The starting design was an antibody Fv modelled against an ethanolamine kinase from Percomorphaceae, possibly a single domain of the enzyme. It lay across several helices and their neighbouring loops.

Target sequence: MLIDFEYSSYNYRGFDFGNHFCEWMYDYTYNQWPFYKATQKNYPTREQQLHFIRTYLAQQRGHSDMSKDQTQEEEAMIIEANRYALASHFLWGLWSIIQAKISKIEFGYMDYAQCRFDGYLKLKKAFS

Starting design: VH: EVQLVESGGGLVQPGGSLRLSCAASGFLLLIHQPHWVRQAPGKGLEWVASISYYKGKTYYADSVKGRFTISADTSKNTAYLQMNSLRAEDTAVYYCARDDAGFPIFRPLSYWGQGTLVTVSS VL: DIQMTQSPSSLSASVGDRVTITCRASQSIRSLLAWYQQKPGKAPKLLIYSAYILQSGVPSRFSGSRSGTDFTLTISSLQPEDFATYYCQQSRNGLWTFGQGTKVEIK

The predicted pose of the binder on its target:
């Protein structure tokens, strides 16, 4: 199992959210080489990220909480998740290079690796 | 613990409507895609529908397109199958299942509920 | 539409036998194929995905292979608990299609 989000009994981890936000951009059911399609504009907006985080927190806590403390937590989670999206690009880029050598699955692994590394550089530039 | 619990099955007349629910626990429907798969008595499995909530996409088998609607309420972590214009051939056990999100290449149905029976009969 | 044709519809075998079940796709699905086991009265259980990859917790006597559009599930040494119906399933283009199933009976 390469990526599996922790279930409701665990606290969220910044990598899990950052990785999920990246997945908004990729369609792995694409039927032509390289067998994925990347759409950069599909990366979630701040409002979409807040909705995701608030839904997660409400599920984990059994209710919505609009306190000042939760608002500050949500902001921190957004910042952390977006920074961990860099780690997601790097991890999956490296993973894809390895799979290009060992996998029997028909997929453009080197193309995908380049795509993820390009995504890393774009996102890193957006932080500067 | 990942769980999927179907409900809402029952007896309905041809042309009627029914709404199935799939309550998910141990994971978020914001992340993982639910599927409906049905099995007529004594028959094989037939995929029915799926939804990717975060991508805003729904998918349907041709046999149900235009009659069935899949949806999700992420605040309740519950998926729904609204079934309209029901026919006798829609009689089946309806399973809710989950694929794995975020894996680049494949989407196996790794978790299944126990199913809910829908009988369409006059 | 992608049709998945399984063969045989049913088979009988003895404990210890090597069993093979085949599934043919009507057009290329690359390796986007999964195998499921279903016992009577139970929900299906995932065995193999991406044509080749064994799901966690599944015994190593199960394996998958592919030749073009022909896919094979192999049970290297059949056990009494392997009595079940087996289904293949394709997932190309976000549409899922199951084969009609193969019932395996233990002699």
């Amino acid at each position: 199992m390469l990526i599996d989000f922790e279930y409701s009994s665990y606290n969220y981890r910044g990598f899990d959210f950052g990785n999920h936000f990246c997945e908004w951009m990729y369609d792995y059911t694409y039927n032509q080489w390289p067998f994925y399609k990347a759409t950069q504009k599909n990366y979630p907006t701040r409002e979409q990220q807040l909705h995701f985080i608030r839904t997660y927190l409400a599920q984990q806590r059994g209710h919505s909480d609009m306190s000042k403390d939760q608002t500050q937590e949500e902001e921190a989670m957004i910042i952390e998740a977006n920074r961990y999206a860099l780690a997601s690009h790097f991890l999956w880029g490296l993973w894809s290079i390895i799979q290009a050598k060992i996998s029997k699955i028909e997929f453009g692994y080197m193309d995908y690796a380049q795509c993820r590394f390009d995504g890393y550089l774009k996102l890193k530039k957006a932080f500067s | 613990e990942v769980q999927l619990v179907e409900s809402g099955g029952g007896l309905v007349q041809p042309g009627g409507s029914l709404r199935l629910s799939c309550a998910a626990s141990g994971f978020l429907l914001l992340i993982h895609q639910p599927h409906w798969v049905r099995q007529a008595p004594g028959k094989g499995l037939e995929w029915v529908a799926s939804i990717s909530y975060y991508k805003g996409k729904t998918y349907y088998a041709d046999s149900v397109k235009g009659r069935f609607t899949i949806s999700a309420d992420t605040s309740k972590n519950t998926a729904y199958l609204q079934m309209n214009s029901l026919r006798a051939e829609d009689t089946a056990v309806y399973y809710c299942a989950r694929d794995d999100a975020g894996f680049p290449i494949f989407r196996p149905l790794s978790y299944w509920g126990q199913g809910t029976l829908v009988t369409v009969s006059s | 539409d992608i049709q998945m044709t399984q063969s045989p519809s049913s088979l009988s075998a003895s404990v210890g036998d090597r069993v093979t079940i085949t599934c043919r796709a009507s057009q290329s699905i690359r390796s986007l194929l999964a195998w499921y086991q279903q016992k009577p009265g139970k929900a299906p259980k995932l065995l193999i995905y991406s044509a080749y990859i064994l799901q966690s917790g599944v015994p190593s006597r199960f394996s998958g292979s592919r030749s073009g559009t022909d896919f094979t599930l192999t049970i290297s040494s059949l056990q009494p608990e392997d009595f079940a119906t087996y289904y293949c399933q394709q997932s190309r283009n976000g549409l899922w299609t199951f084969g009609q199933g193969t019932k395996v009976e233990i002699k």

All structures and outcomes here are computed predictions, and experiments might show different effects on binding. Residues are numbered sequentially along each chain, and binder residues are marked VH or VL.

VH covered a largely aromatic surface. VH Leu28, Leu30 and Ile31 gathered around the target's Phe52 and Tyr56, while VH Phe103, Pro104 and Ile105, in CDR-H3, met the region around target Trp92 and Trp95. VL faced the target loop running from Lys104 to Glu106, where VL Arg30 made a backbone hydrogen bond and VL Arg66 a salt bridge.

## Variant 1: VH I31M + VH I105M

VH Ile31 rested against target Phe5, His20 and Phe52, and VH Ile105 against target Trp95, Ile105 and Tyr109. Replacing both with methionine was predicted to be tolerated, with no gain, so the starting design remained the baseline.

VH Met31 traded target Phe5 for Tyr12, and VH Met105 traded target Ile105 for Phe107. The flexible methionines apparently exchanged one set of hydrophobic contacts for a comparable one.

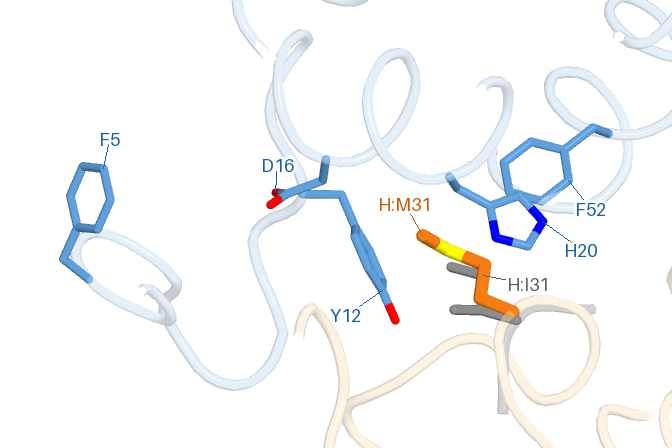
VH I31M, with the old side chain in gray, the new one in orange, and target Phe5, Tyr12, Asp16, His20 and Phe52 in blue. In every panel, a dashed line is a polar contact in that particular model; the text follows the consensus of the predictions, so the two can differ.

## Variant 2: VL N93F

VL Asn93 only grazed target Thr29 and Asn31. Phenylalanine left predicted binding essentially unchanged and was not kept. The ring settled against target Asn31, but a small polar partner probably offered it little hydrophobic surface to bury.

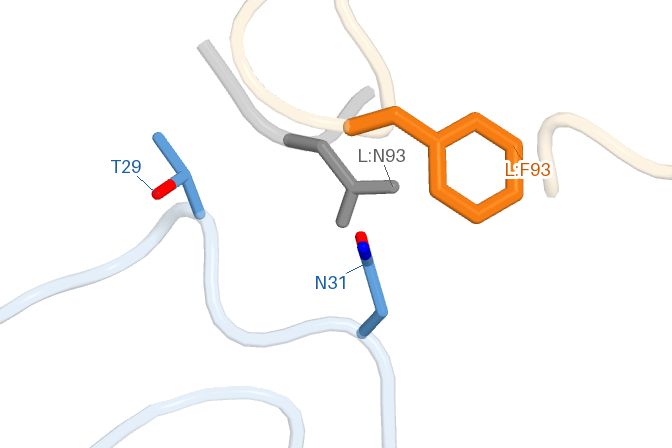
VL N93F beside target Thr29 and Asn31.

## Variant 3: VH F27E + VH L30N + VH Y111D + VL G94Y

VH Leu30 leaned on target Phe52 and Thr55. VH Phe27 brushed target Tyr7, VL Gly94 brushed target Thr29, and VH Tyr111 had no lasting contact. This variant was predicted to bind worse, and the baseline stood.

The Fv shifted. VH Asn30 kept only target Phe52, neither new acid found a partner, and VL Tyr94 lay against target Thr29. Making three hydrophobic side chains polar may have weakened packing at the interface or within VH, though no single substitution can be blamed.

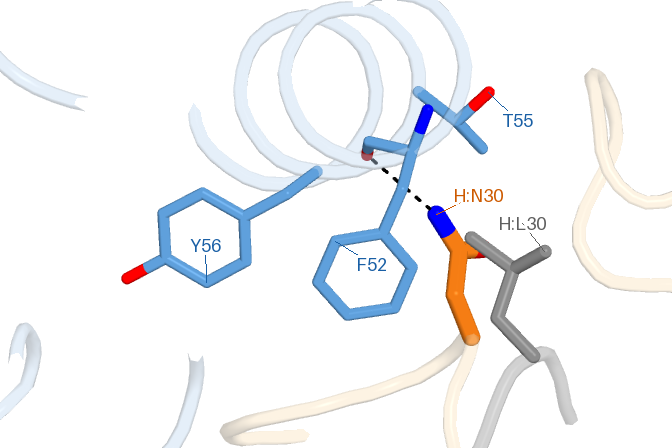
VH L30N with target Phe52, Thr55 and Tyr56.

## Variant 4: VH F103S + VH P104L

VH Phe103 touched target Trp92, and VH Pro104 nestled among target Tyr28, Trp92, Trp95 and Tyr112. Changing the pair brought a predicted loss, and both substitutions were dropped.

VH Leu104 reached the same aromatic residues, but VH Ser103 lost contact and the binder moved. Proline restricts the backbone, so its removal may have altered the loop's shape. The missing phenyl ring is another possible cause.

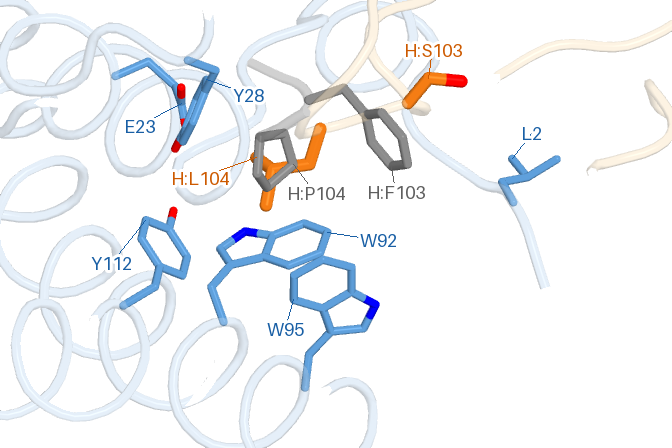
VH F103S + VH P104L near target Tyr28, Trp92, Trp95 and Tyr112.

## Variant 5: VH I31M + VL S31D

VH Ile31 sat against target Phe5, His20 and Phe52, while VL Ser31 just reached target Ile105 and Glu106. The combination was predicted to be advantageous and became the baseline.

VH Met31 again exchanged target Phe5 for Tyr12. VL Asp31 pressed against target Ile105 and hydrogen-bonded to the backbone of Glu106, despite the like charge nearby. Since the methionine had brought no gain in variant 1, a firmer hold on this loop is a plausible explanation, but neither substitution was tested alone.

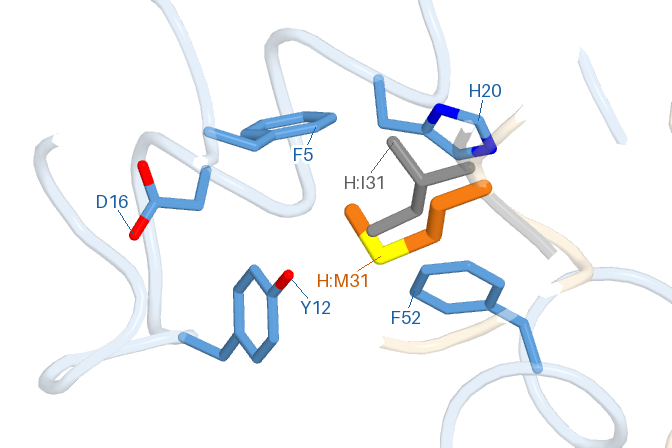
VH I31M among target Phe5, Tyr12, Asp16, His20 and Phe52.

## Variant 6: VH G102D + VH F103R + VH P104H + VL D31L

In the new baseline, VH Gly102 had no stable partner, VH Phe103 touched target Trp95, and VH Pro104 touched target Tyr28. VL Asp31 held target Ile105 and Glu106. Together the substitutions were predicted to be damaging, and none was retained.

In a shifted pose, VH His104 met target Trp92, Trp95 and Tyr112, and VH Arg107 gained a salt bridge to target Glu23. However, VH Asp102 only skimmed target Tyr7, VH Arg103 engaged nothing, and VL Leu31 lacked the backbone hydrogen bond. The new contacts seemingly did not repay the lost ones.

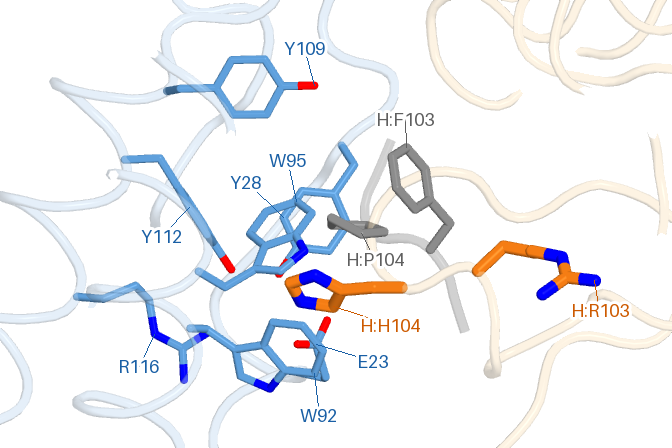
VH F103R + VH P104H near target Glu23, Tyr28, Trp92, Trp95 and Tyr112.

## Variant 7: VL G94N

VL Gly94 made only glancing contact with target Thr29. Asparagine gave a predicted gain and joined the baseline.

Its own contact was just as faint and does not explain the result. Elsewhere, VL Ile53 reached target Ile105, and VH Met31 moved from target Tyr12 to Asp16, so the effect may have been indirect.

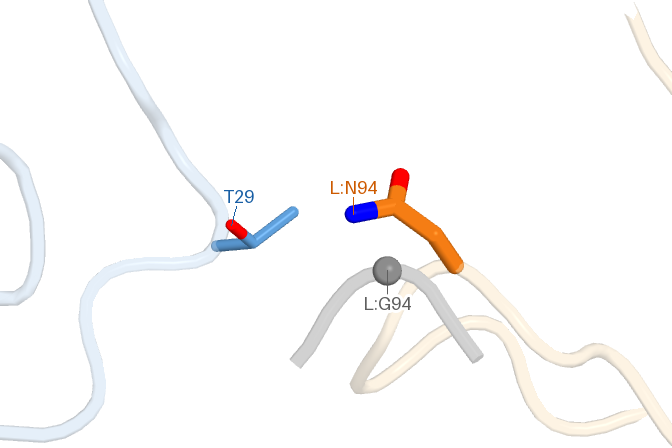
VL G94N next to target Thr29.

## Variant 8: VH F106Y

VH Phe106 had no persistent contact with the target. Adding a hydroxyl was predicted to be neutral, leaving the baseline as it was.

VH Tyr106 did lie against target Ile105 and hydrogen-bond to target Tyr109. A polar group gives up bonds to water when it enters an interface, which may have offset the benefit.

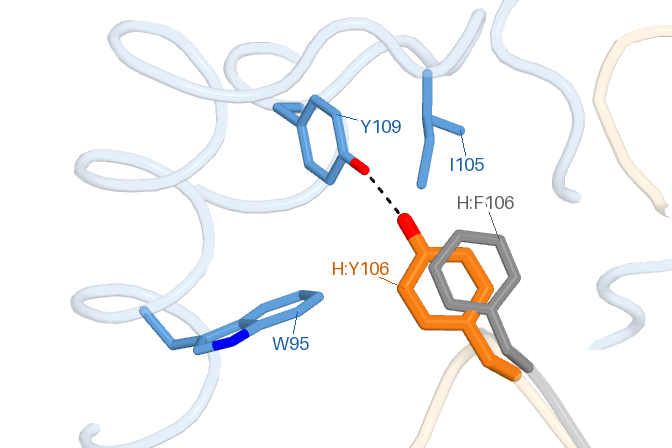
VH F106Y with target Trp95, Ile105 and Tyr109.

## Variant 9: VH L30A + VH G102E + VH F103E + VH F106Y

VH Leu30 contacted target Phe52 and Thr55. VH Gly102 skimmed target Asn19 and Trp92, VH Phe103 rested on that tryptophan, and VH Phe106 remained unengaged. The variant was predicted to bind better, and all four substitutions were carried forward.

VH Ala30 kept target Phe52, and VH Glu102 lightly touched target Trp92. VH Glu103 lay along target Trp92 and Trp95, while VH Tyr106 met target Trp95 and Ile105 and hydrogen-bonded to Tyr109. Glutamate's methylene groups can cover a ring while its charge stays solvated, which may have suited this site. The tyrosine alone had been neutral, so the gain probably required at least one of its companions.

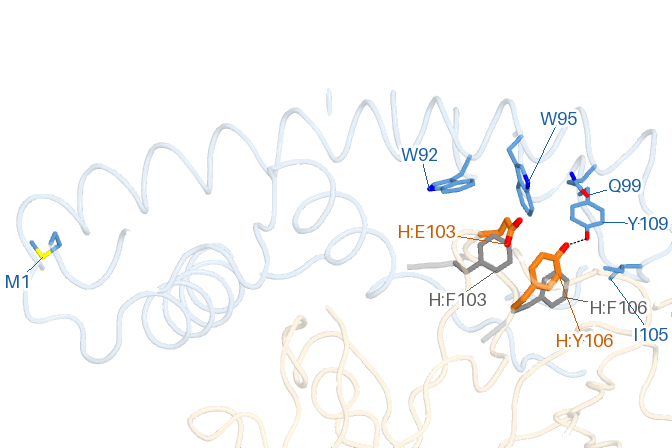
VH F103E + VH F106Y near target Trp92, Trp95, Ile105 and Tyr109.

## Variant 10: VH P104R + VL R30I

VH Pro104 sat among target Tyr28, Trp92 and Trp95. VL Arg30 lay against target Phe35 and Glu106 and hydrogen-bonded to the latter's backbone. A large predicted loss followed, and the baseline was kept.

VH Arg104 scarcely reached target Trp92, and VL Ile30 retained its packing without the hydrogen bond. Both the aromatic cluster and the target loop lost interactions, so either change could have been costly.

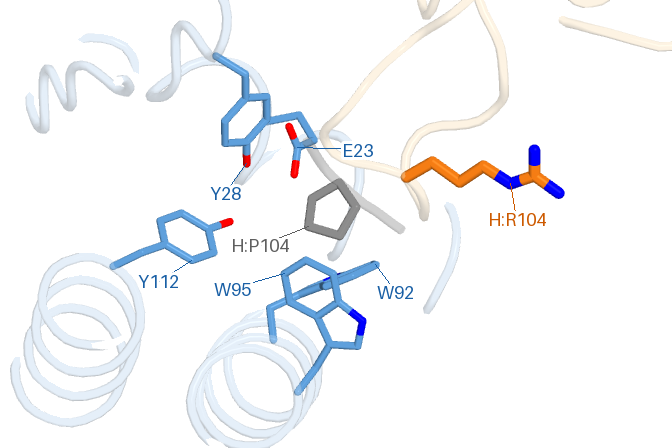
VH P104R with target Glu23, Tyr28, Trp92, Trp95 and Tyr112.

## Variant 11: VL L33V

VL Leu33 made no sustained contact with the target. Valine was predicted to be tolerated but offered no advantage and was not adopted. It too stayed out of the interface, consistent with a conservative change having little effect.

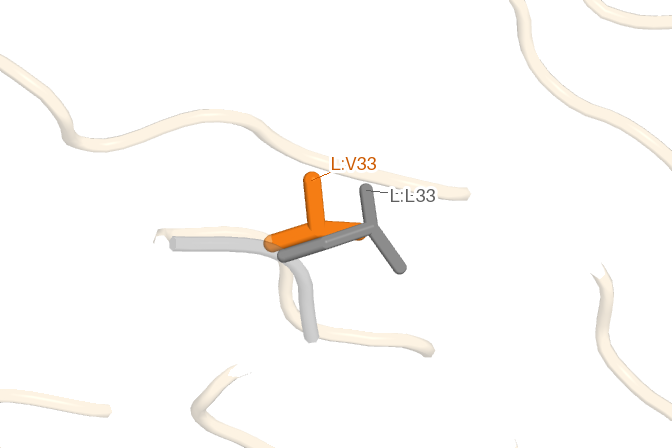
VL L33V, with no target residue near enough to show.

## Variant 12: VH G26V + VH M31N + VH K55W + VH P104Y

VH Gly26 grazed target Tyr10, and VH Met31 fitted among target Tyr12, Phe17, His20 and Phe52. VH Lys55 hydrogen-bonded to the backbone of target Tyr26, and VH Pro104 met target Tyr28, Trp92 and Trp95. This set was predicted to be severely damaging and was discarded.

The Fv could not be placed reliably, so its new contacts are unknown. Disturbing three separate anchoring points at once was probably too much.

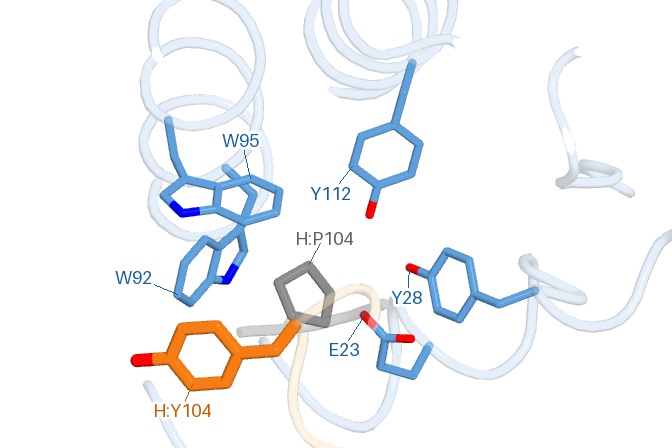
VH P104Y, overlaid on the baseline's pose, near target Tyr28, Trp92, Trp95 and Tyr112.

## Variant 13: VH F27L + VH R107G

VH Phe27 made light contact with target Tyr10, Tyr12 and Gln59, as VH Arg107 did with target Thr29. The variant was predicted to bind far worse and was set aside.

Neither new residue held the target. Target Tyr12 also lost its packing with VH Leu28 and Met31 and its hydrogen bond to the VH Leu28 backbone. The replaced residues may have helped shape their loops, although their separate roles are unresolved.

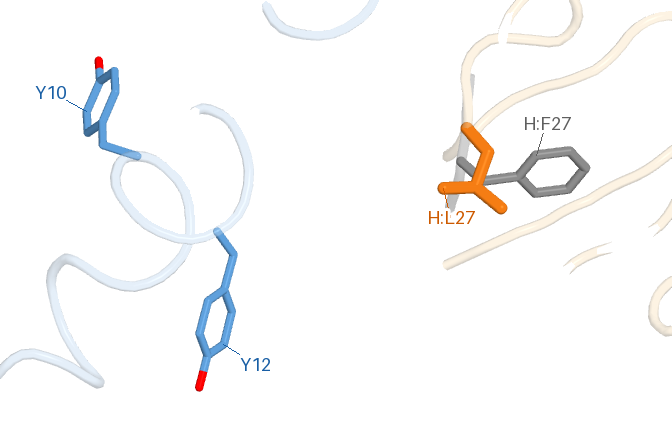
VH F27L near target Tyr10 and Tyr12.

## Variant 14: VL R30I

VL Arg30, which touched target Phe35 and Glu106 and bonded to the Glu106 backbone, was now replaced alone. The predicted loss was large, so the baseline stayed.

Isoleucine preserved the packing but could not donate the hydrogen bond. Farther away, VH Glu103 lost target Trp95 and VH Leu28 lost target Thr55. Arginine's bond, and perhaps its positive charge near the target glutamate, probably helped seat the Fv. This substitution could account for variant 10 by itself, leaving the cost of VH P104R uncertain.

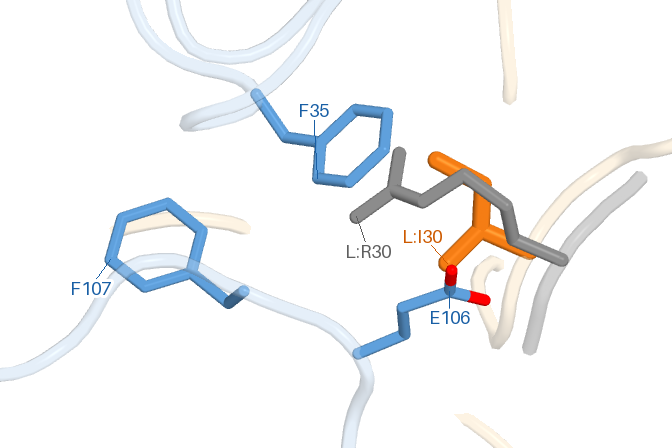
VL R30I with target Phe35, Glu106 and Phe107.

## The resulting design

The best design was variant 9, carrying VH L30A + I31M + G102E + F103E + F106Y and VL S31D + G94N. It was predicted to bind far better than the start, with a confidently modelled interface.

Final design: VH: EVQLVESGGGLVQPGGSLRLSCAASGFLLAMHQPHWVRQAPGKGLEWVASISYYKGKTYYADSVKGRFTISADTSKNTAYLQMNSLRAEDTAVYYCARDDAEEPIYRPLSYWGQGTLVTVSS VL: DIQMTQSPSSLSASVGDRVTITCRASQSIRDLLAWYQQKPGKAPKLLIYSAYILQSGVPSRFSGSRSGTDFTLTISSLQPEDFATYYCQQSRNNLWTFGQGTKVEIK

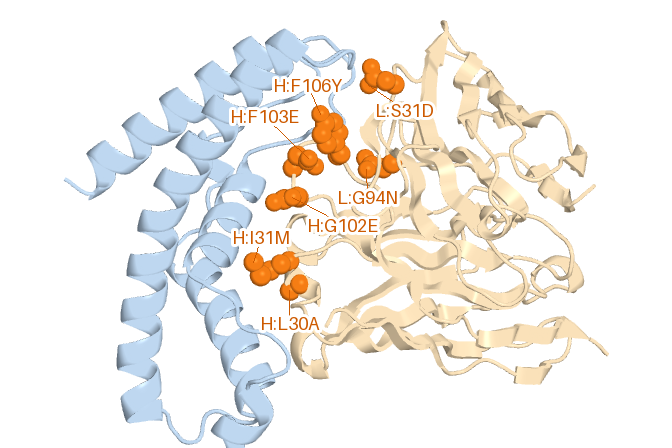
The final complex, with the target in pale blue, the binder in pale orange, and side chains changed from the start as orange spheres.

## What this target wants

At the target's Lys104 to Glu106 loop, the predictions favor polar side chains that can bond to the backbone. VL Arg30 has the clearest support, since hydrophobic packing did not replace it. VL Asp31 and the VL Arg66 salt bridge accompanied it in the best design.

Around target Tyr28, Trp92, Trp95 and Tyr109, they favor a compact proline at VH 104 and a hydrophobic residue at VH 105, with VH Glu102, Glu103 and Tyr106 supported only as part of a combination. Near target Tyr12, His20 and Phe52, they favor nonpolar side chains such as VH Leu28, Ala30 and Met31. VL Asn94 is also preferred, for no evident structural reason.

The predictions argue against making VL Arg30 hydrophobic or removing VH Phe27 and Arg107 together, however slight their contacts look. Replacing VH Pro104 also appears risky: every variant that did so was predicted to bind worse, though each carried other substitutions.